The site on this endonuclease from Sedimentisphaera posed a problem of mixed chemistry. Greasy side chains, including Leu41, Phe48 and Phe89, lay among the acids Asp23, Glu25 and Glu87, with polar and basic loop residues nearby. A binder had to cover the hydrocarbon without stranding charged groups, which pay dearly for losing their water. All structures and outcomes here were computed rather than measured, with each change judged by how a prediction model rated the interface.

The target sequence was: MRNCYKNVYETVFSYWLEESGLDFEYIPQSGKTSLKRFDFLVSFPDFFAAVELKGRTVRTRRKITCSSFQNWITSADRDFISKAKQEGFVPLFVFAYRLDNPFCQCEYDIDYTLSEDRFIFRAVEAEKYLQNARVRSPRWNTICLSSMAFQELAIPAAELLNRKTIT

The starting design, a 64-residue minibinder, was: QLTPFQQLRQEFRREARPVRRRLRAARRAGDRAGRRRLEAEQRALAKVFLRMYKILLIAEDRQQ

The two are predicted to dock like this:
């Protein structure tokens, strides 16, 4: 366990993976020649994933709602998909939401708690994200899912732990 | 003309295929002890595969 994680989101996600009993490898950011833009390789029960982790802090004084989960990405965040697919991994976006206000009402299940921060993980297959995304900002090269599409396509990361039945 | 990543994936698939086949059979037969043993073998193979793939990624980056 000698990984130097880039940020708190990657650190907490690694803790969640360990506590979930999953085998994984953290991919440290390398020099300019790295073509990969994913953070983790994960062995889920039914598939291997190449995970690009997107960390966001949710800052609200009231209540966490479905619109609190911003899901935009940059165009460059797509670059890992081709290589991951070529090698037989499912390319996956995982959004890590840090709720930094312990007094804010949240009716969603909390995936991990570190100190007073509560974390929620939502996973979207990267290809399904791209099939449904729209331009958010041409100037900043961002795309996003509507809140409705995100609710439909994203699943709690904990659901990835469930093994599908034989059928 | 396979890349090192493709060779690793092919070798993993070759080793994993009989384990998956036996695991499906154990599940159909209700063989709980066999299922647990085969699941552990499957996890061990997956762990080696992920580690070797990471090593190849790091080596690829260093060639620049």
């Amino acid at each position: 366990m000698r990984n130097c994680y880039k940020n708190v989101y990657e650190t907490v996600f690694s803790y969640w993976l360990e506590e979930s009993g999953l085998d994984f490898e953290y991919i440290p950011q390398s020099g300019k020649t790295s073509l990969k833009r994913f953070d983790f390789l994960v062995s889920f029960p039914d598939f291997f994933a190449a995970v690009e982790l997107k960390g966001r802090t949710v800052r609200t004084r009231r209540k966490i709602t479905c619109s609190s989960f911003q899901n935009w990405i940059t165009s460059a965040d797509r670059d890992f998909i081709s290589k991951a697919k070529q090698e037989g991994f499912v390319p996956l976006f995982v959004f890590a939401y840090r709720l930094d206000n312990p007094f804010c009402q949240c009716e969603y299940d909390i995936d991990y708690t570190l100190s007073e921060d509560r974390f929620i993980f939502r996973a979207v297959e990267a290809e399904k994200y791209l099939q449904n995304a729209r331009v958010r900002s041409p100037r900043w090269n961002t795309i996003c899912l509507s809140s409705m599409a995100f609710q439909e396509l994203a699943i709690p990361a904990a659901e990835l732990l469930n093994r599908k039945t034989i059928t | 003309q396979l890349t090192p990543f493709q060779q690793l994936r092919q070798e993993f698939r070759r080793e994993a295929r009989p384990v998956r086949r036996r695991l499906r059979a154990a599940r159909r037969a209700g063989d709980r002890a066999g299922r647990r043993r085969l699941e552990a073998e499957q996890r061990a193979l997956a762990k080696v595969f992920l580690r070797m793939y990471k090593i190849l990624l790091i080596a690829e980056d260093r060639q620049q």

In the starting model, the binder's second helix made most of the contacts. Its Phe49, Leu50 and Tyr53 lay on the target's hydrophobic patch, while its Arg43 and Lys54 paired with the target's Asp23 and Glu25. From the first helix, Arg9 reached the target's Glu87 and Phe12 rested on Phe48. Each new design was made from the best so far, called the incumbent, and compared with it.

Versus the starting design, Leu50Ala was predicted to bind better. The leucine, in the second helix, had pressed against the target's Asp23, Phe24, Leu41, Val42, Ser43 and Phe48. Alanine touched only Leu41, and the binder's Gln42 gained a contact with the target's Pro45. Broad contact need not mean a comfortable fit: the smaller side chain may have let the helix settle more easily against the target's strands. This design became the incumbent.

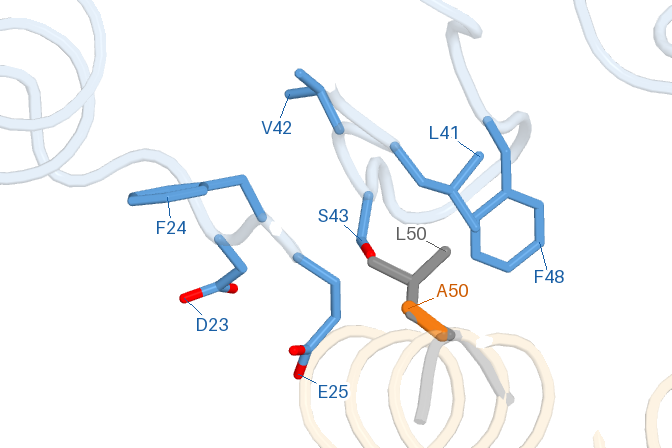
Leu50Ala beside the target's Asp23, Leu41, Ser43 and Phe48, with the old side chain in gray, the new one in orange and target residues in blue. Only one of the repeated predictions is pictured each time, with dashes for its possible hydrogen bonds; the description keeps to bonds found in a majority of the models.

Carrying Arg51Asn, the binder was expected to attach far less firmly. Arg51, also in the second helix, had lain against the target's Glu25 and formed a salt bridge with it. With asparagine, the model could not place the binder reliably. A short, neutral amide supplies neither the reach nor the charge of arginine, which plausibly explained the loss. The substitution was dropped.

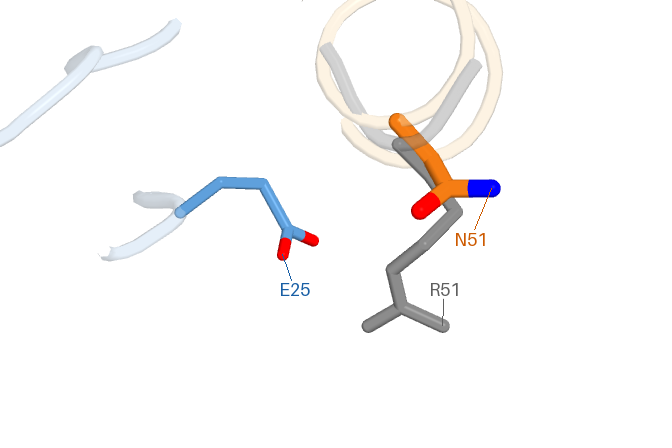
Arg51Asn and the target's Glu25.

With Arg9Gln/Lys47Arg/Gln64Arg, predicted binding got much worse. Position 9 gave up its salt bridge to the target's Glu87, and the glutamine instead hydrogen-bonded to the backbone of Gly88. Arg47 added a salt bridge to the target's Asp23, which lysine had only leaned on. At the binder's tail, Arg64 merely grazed the target's Lys32 and Thr33, where glutamine had rested against Lys32. The lost ion pair and the new positive charge near a lysine were both suspects, but their effects could not be separated. The incumbent stayed.

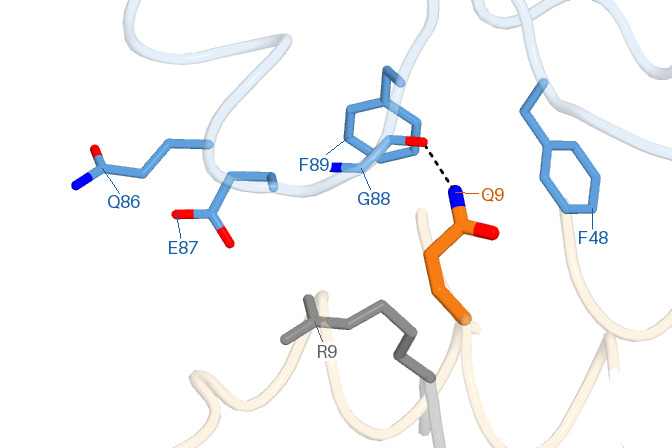
Arg9Gln near the target's Gln86, Glu87 and Gly88.

Against the incumbent, Arg9Tyr/Phe49Trp/Arg51Lys was predicted to bind far worse, and no dependable complex emerged. The two arginines had paired with the target's Glu87 and Glu25, and Phe49 had nestled against the target's Phe48 and Phe89. Tyrosine removed a charge, tryptophan demanded more room, and lysine kept its charge on a shorter side chain. Any of these might have done the damage, and all were discarded.

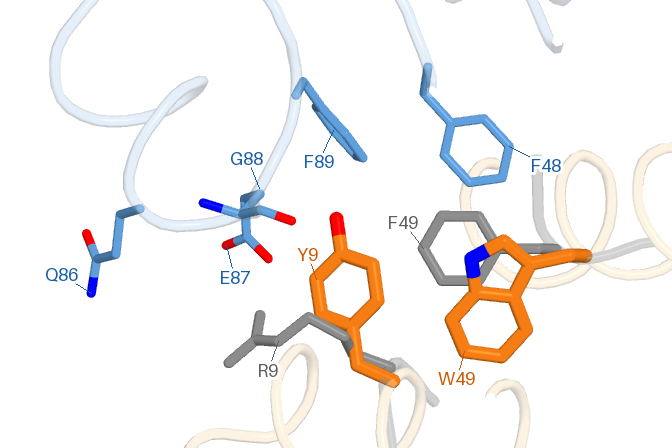
Arg9Tyr and Phe49Trp, laid onto the earlier design's pose, with the target's Phe48, Glu87 and Phe89.

With Leu57Asp, the binder was expected to hold the target much less firmly. Late in the second helix, Leu57 had touched the target's Ile27 and Arg37, and its backbone had hydrogen-bonded to that arginine. Although an acid might seem a natural partner for Arg37, the aspartate design had no convincing docked position and was rejected. This spot probably suited hydrocarbon, which can lie along an arginine's stem without the cost of burying a charge.

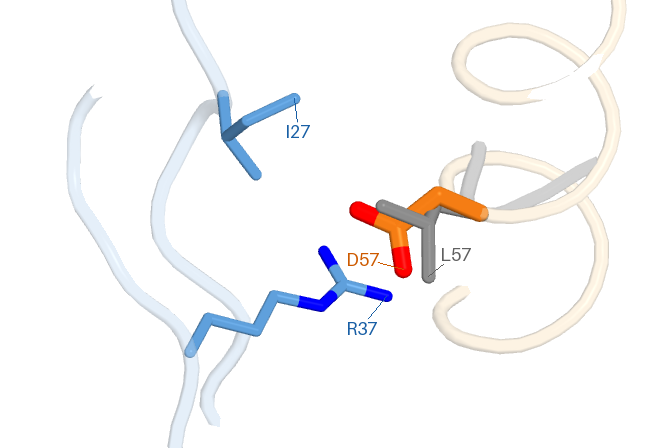
Leu57Asp, laid onto the earlier design's pose, with the target's Ile27 and Arg37.

When it came to Asp61Leu, modelled binding got far worse. One helical turn beyond position 57, Asp61 had made a hydrogen bond to the target's Ser30 and a salt bridge to its Arg37. Leucine could make neither, and the binder's placement became uncertain. Neighboring positions thus appeared to need opposite chemistry, nonpolar at 57 and polar at 61. The aspartate was kept.

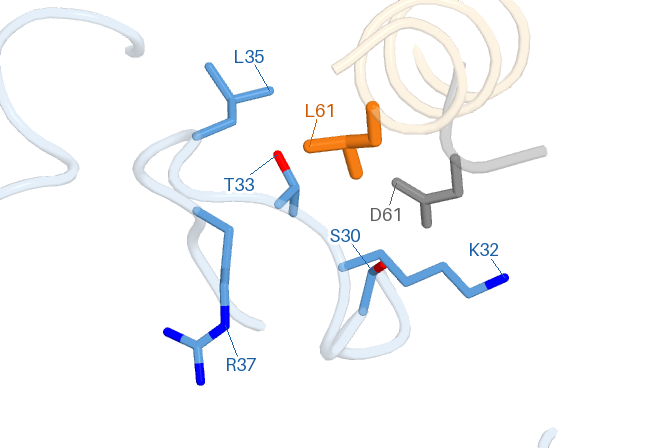
Asp61Leu with the target's Ser30, Lys32, Thr33 and Arg37.

Compared with the incumbent, Gly34Leu was predicted to bind about equally well. Neither residue at this position, early in the second helix, made lasting contact with the target. Leucine generally favors a helix more than glycine does, but no benefit showed at the interface, and the substitution was not carried forward.

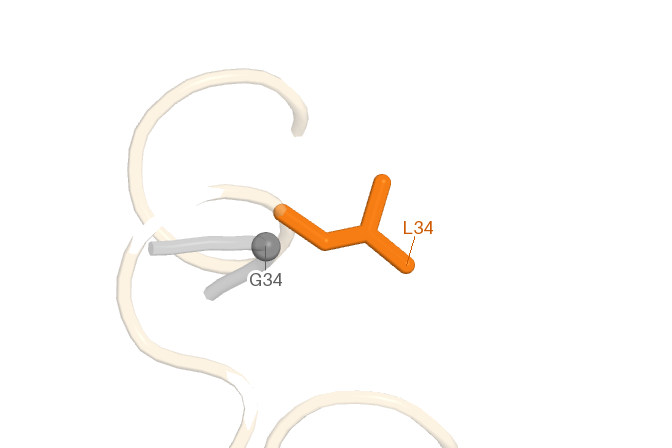
Gly34Leu, with no target residue close enough to be drawn.

Carrying Arg51Tyr, the binder was expected to attach less firmly. Tyrosine still lay against the target's Glu25 but could not form the salt bridge, and elsewhere the binder's Arg9 picked up packing against Glu87. The setback was milder than with asparagine, suggesting that a large side chain recovered part of arginine's contribution while the charge supplied the rest. Arg51 remained.

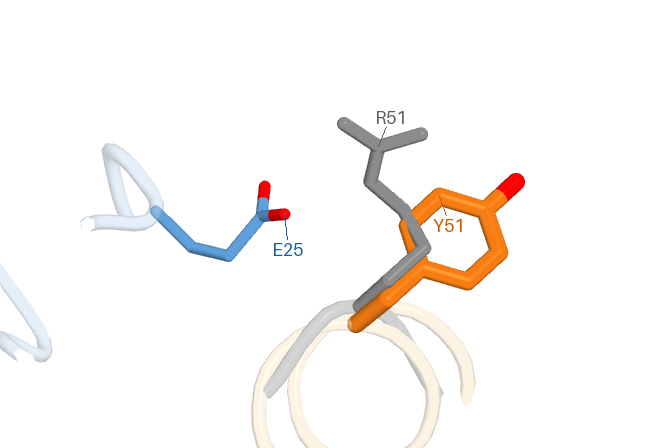
Arg51Tyr and the target's Glu25.

With Ala46Gln, predicted binding got better. Alanine, a turn before position 50, had touched only the target's Phe48. Glutamine kept that contact, extended to Ser43 and hydrogen-bonded to the backbone of Phe44. Elsewhere, the binder's Arg9 gained packing on Glu87 and a hydrogen bond to the target's Gln86 backbone, and Lys47 gained a salt bridge to Asp23, although Gln42 left Pro45. Glutamine probably fitted because its stem could lie against the aromatic ring while its amide satisfied an exposed backbone group. This design became the incumbent.

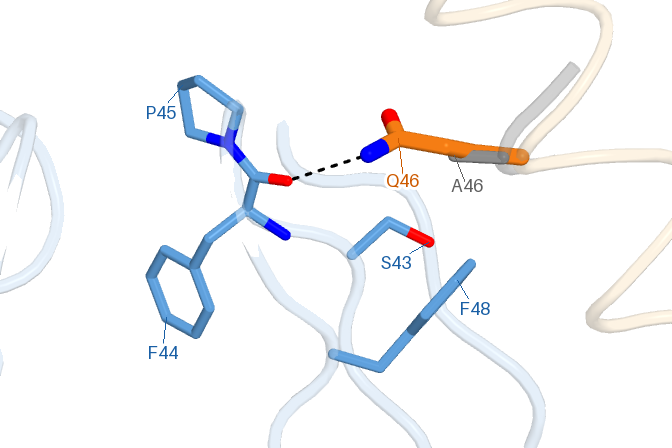
Ala46Gln with the target's Ser43, Phe44, Pro45 and Phe48.

Versus this incumbent, Arg9His/Arg27Glu/Leu57Ile was predicted to bind far worse. Histidine contacted the target's Gly88 in place of Gln86 and Glu87. The binder's Glu27 found a salt bridge to the target's Lys164, and Ile57 added the target's Phe38 to the contacts leucine had made. The binder's Phe5 and Phe12 also gained contacts, but its Arg43 and Lys47 lost contacts with Asp23, and Gln46 came off Phe48. New interactions at the edges had apparently come at the expense of central ones. No single substitution could be blamed from this design, which was set aside.

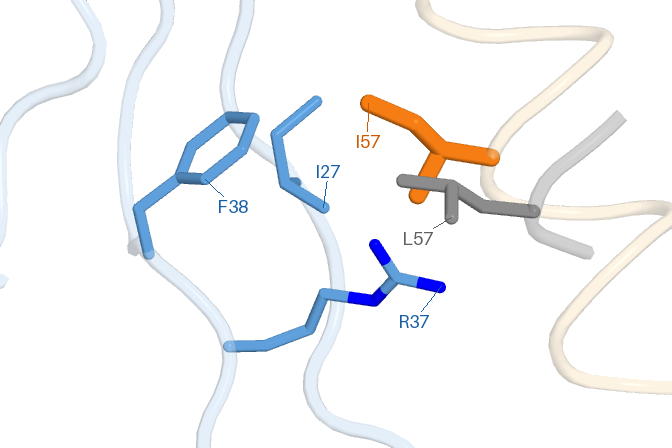
Leu57Ile with the target's Ile27, Arg37 and Phe38.

Carrying Arg9His alone, the binder was expected to attach less firmly. It docked differently, with His9 far from its old partners, against the target's Asp23, Phe24 and Phe48 and hydrogen-bonded to Glu25 and Ser43. Histidine is shorter than arginine and mostly neutral, so it probably could not maintain the link to Gln86 and Glu87 that helped orient the first helix. The incumbent was retained.

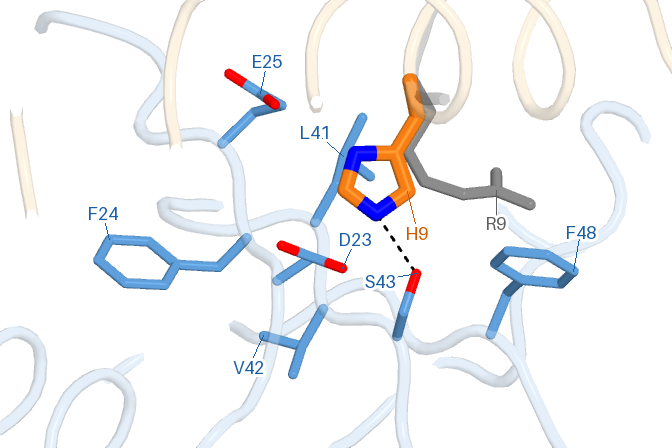
Arg9His, with the old binder laid onto the new pose, among the target's Asp23, Phe24, Glu25, Ser43 and Phe48.

As for Lys54Gln, computed binding got much worse. Lys54, in the second helix, had formed a salt bridge with the target's Glu25, packed against Ile27, and hydrogen-bonded to Asn3 and the backbone of Tyr26. The glutamine design yielded no trustworthy complex and was abandoned. An ammonium group on a long, flexible stem can serve several acceptors at once, a role that a neutral amide was presumably unable to fill.

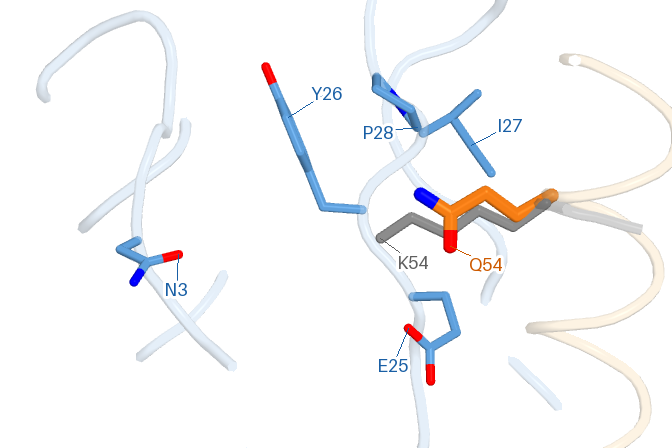
Lys54Gln with the target's Asn3, Glu25, Tyr26 and Ile27.

Against the incumbent, Arg17Ala/Lys47Arg/Leu57Ile was predicted to bind better. Position 17, in the first helix, had no persistent target contact before or after. Arg47 preserved lysine's packing and salt bridge with the target's Asp23, and Ile57 stayed on the target's Arg37 but left Ile27. The binder's Tyr53 now reached Ile27 and Phe38, while Lys54 moved from Ile27 to Pro28. This repacking may have helped, but no substitution could be credited individually. All three entered the new incumbent. Lys47Arg and Leu57Ile had each appeared in a losing combination, a reminder that a group's failure need not condemn every member.

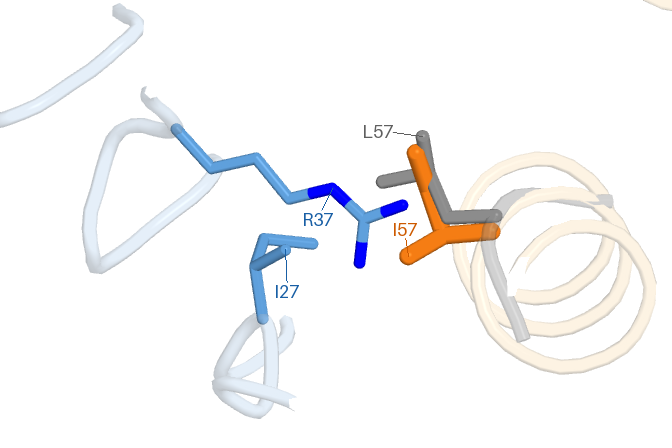
Leu57Ile with the target's Ile27 and Arg37.

With Arg35Ala, the binder was expected to attach less firmly. Neither side chain at this second-helix position held a contact with the target, yet the binder shifted. Its Arg9 lost Gln86 and Glu87, while Phe5 moved onto the target's Phe89 and Phe12 onto Pro45 and Asp46. Local contacts did not explain the shift, though an effect on the binder's own shape or charge was possible. Arg35 was kept.

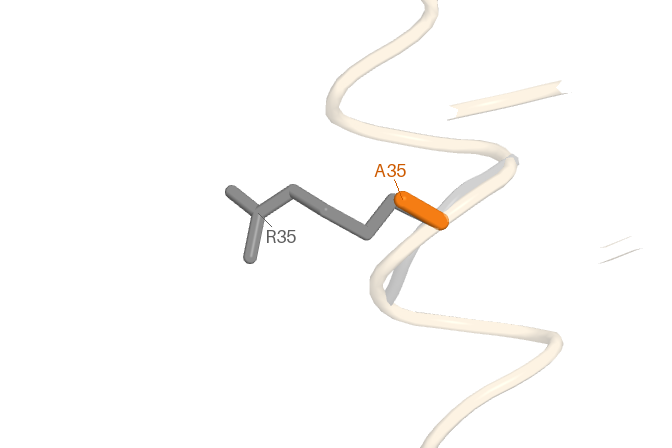
Arg35Ala, with the old binder laid onto the new pose and no target residue close enough to be drawn.

When Arg9His was made in the current incumbent, predicted binding got far worse. Again the binder adopted another orientation, with histidine against the target's Phe24, Glu25 and Phe48 and hydrogen-bonded to Ser43. The same substitution had now lost in two backgrounds, strengthening the inference that arginine's hold on Gln86 and Glu87 helped set the docking geometry. It was again rejected.

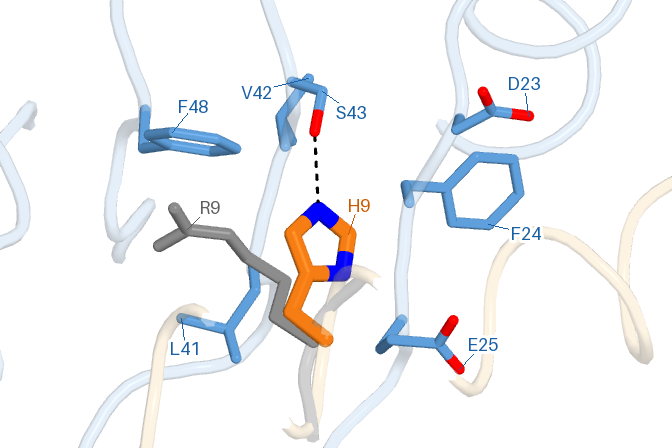
Arg9His, with the old binder laid onto the new pose, near the target's Phe24, Glu25, Ser43 and Phe48.

Versus the incumbent, Arg27Glu was predicted to bind worse. Neither residue at this first-helix position made steady contact with the target, so the earlier bridge to Lys164 did not reappear. The binder slid much as it had with Arg35Ala, losing Arg9's interactions with Gln86 and Glu87 while Phe5 and Phe12 found new partners. Both substitutions made the binder less positive, but so had Arg17Ala in a winning design, so net charge alone was an incomplete explanation. The incumbent stood.

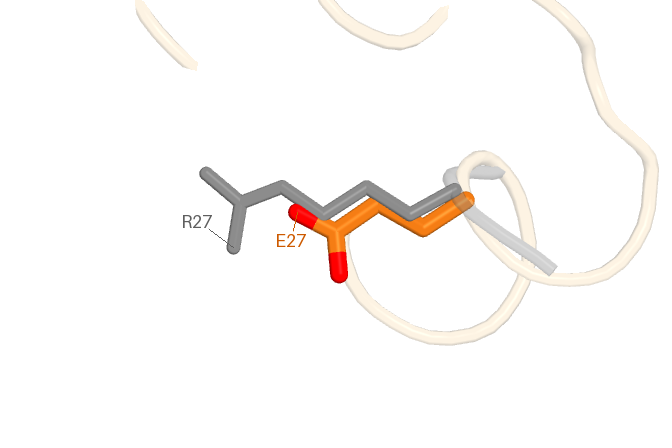
Arg27Glu, with the old binder laid onto the new pose and no target residue close enough to be drawn.

The best design overall carried Arg17Ala/Ala46Gln/Lys47Arg/Leu50Ala/Leu57Ile. It was predicted to bind far better than the starting design, and its interface was modelled with confidence.

Its sequence was: QLTPFQQLRQEFRREAAPVRRRLRAARRAGDRAGRRRLEAEQRALQRVFARMYKILIIAEDRQQ

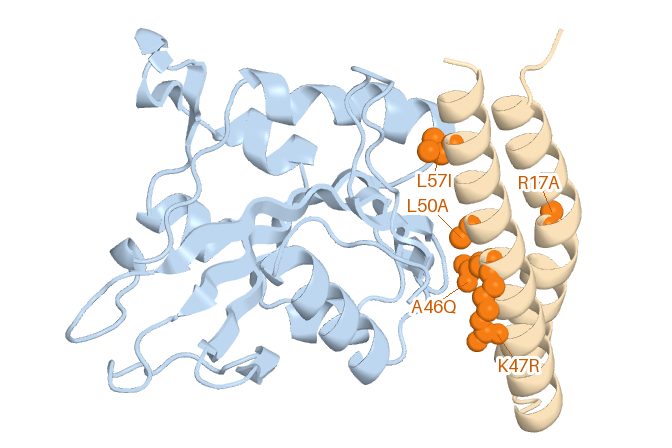
The final complex, with the target in pale blue, the binder in pale orange and the side chains that differ from the start as orange spheres.

For this target, the predictions favored a hydrophobic center flanked by long, positive side chains. The binder's Phe12, Phe49 and Tyr53 covered the patch around the target's Phe48, Leu41 and Phe89, although none was tested alone. Arg9 served the target's Gln86 and Glu87, Arg51 and Lys54 converged on Glu25, and Arg43 and Arg47 paired with Asp23. Position 50 did better small, position 46 with an amide able to reach the target's backbone, position 57 with a branched hydrocarbon, and position 61 with an acid facing the target's Ser30 and Arg37. The predictions argued against neutral replacements at 9, 51 and 54, an acid at 57 and a greasy residue at 61. They also cautioned against treating the binder's Arg27 and Arg35 as dispensable merely because neither held on to the target.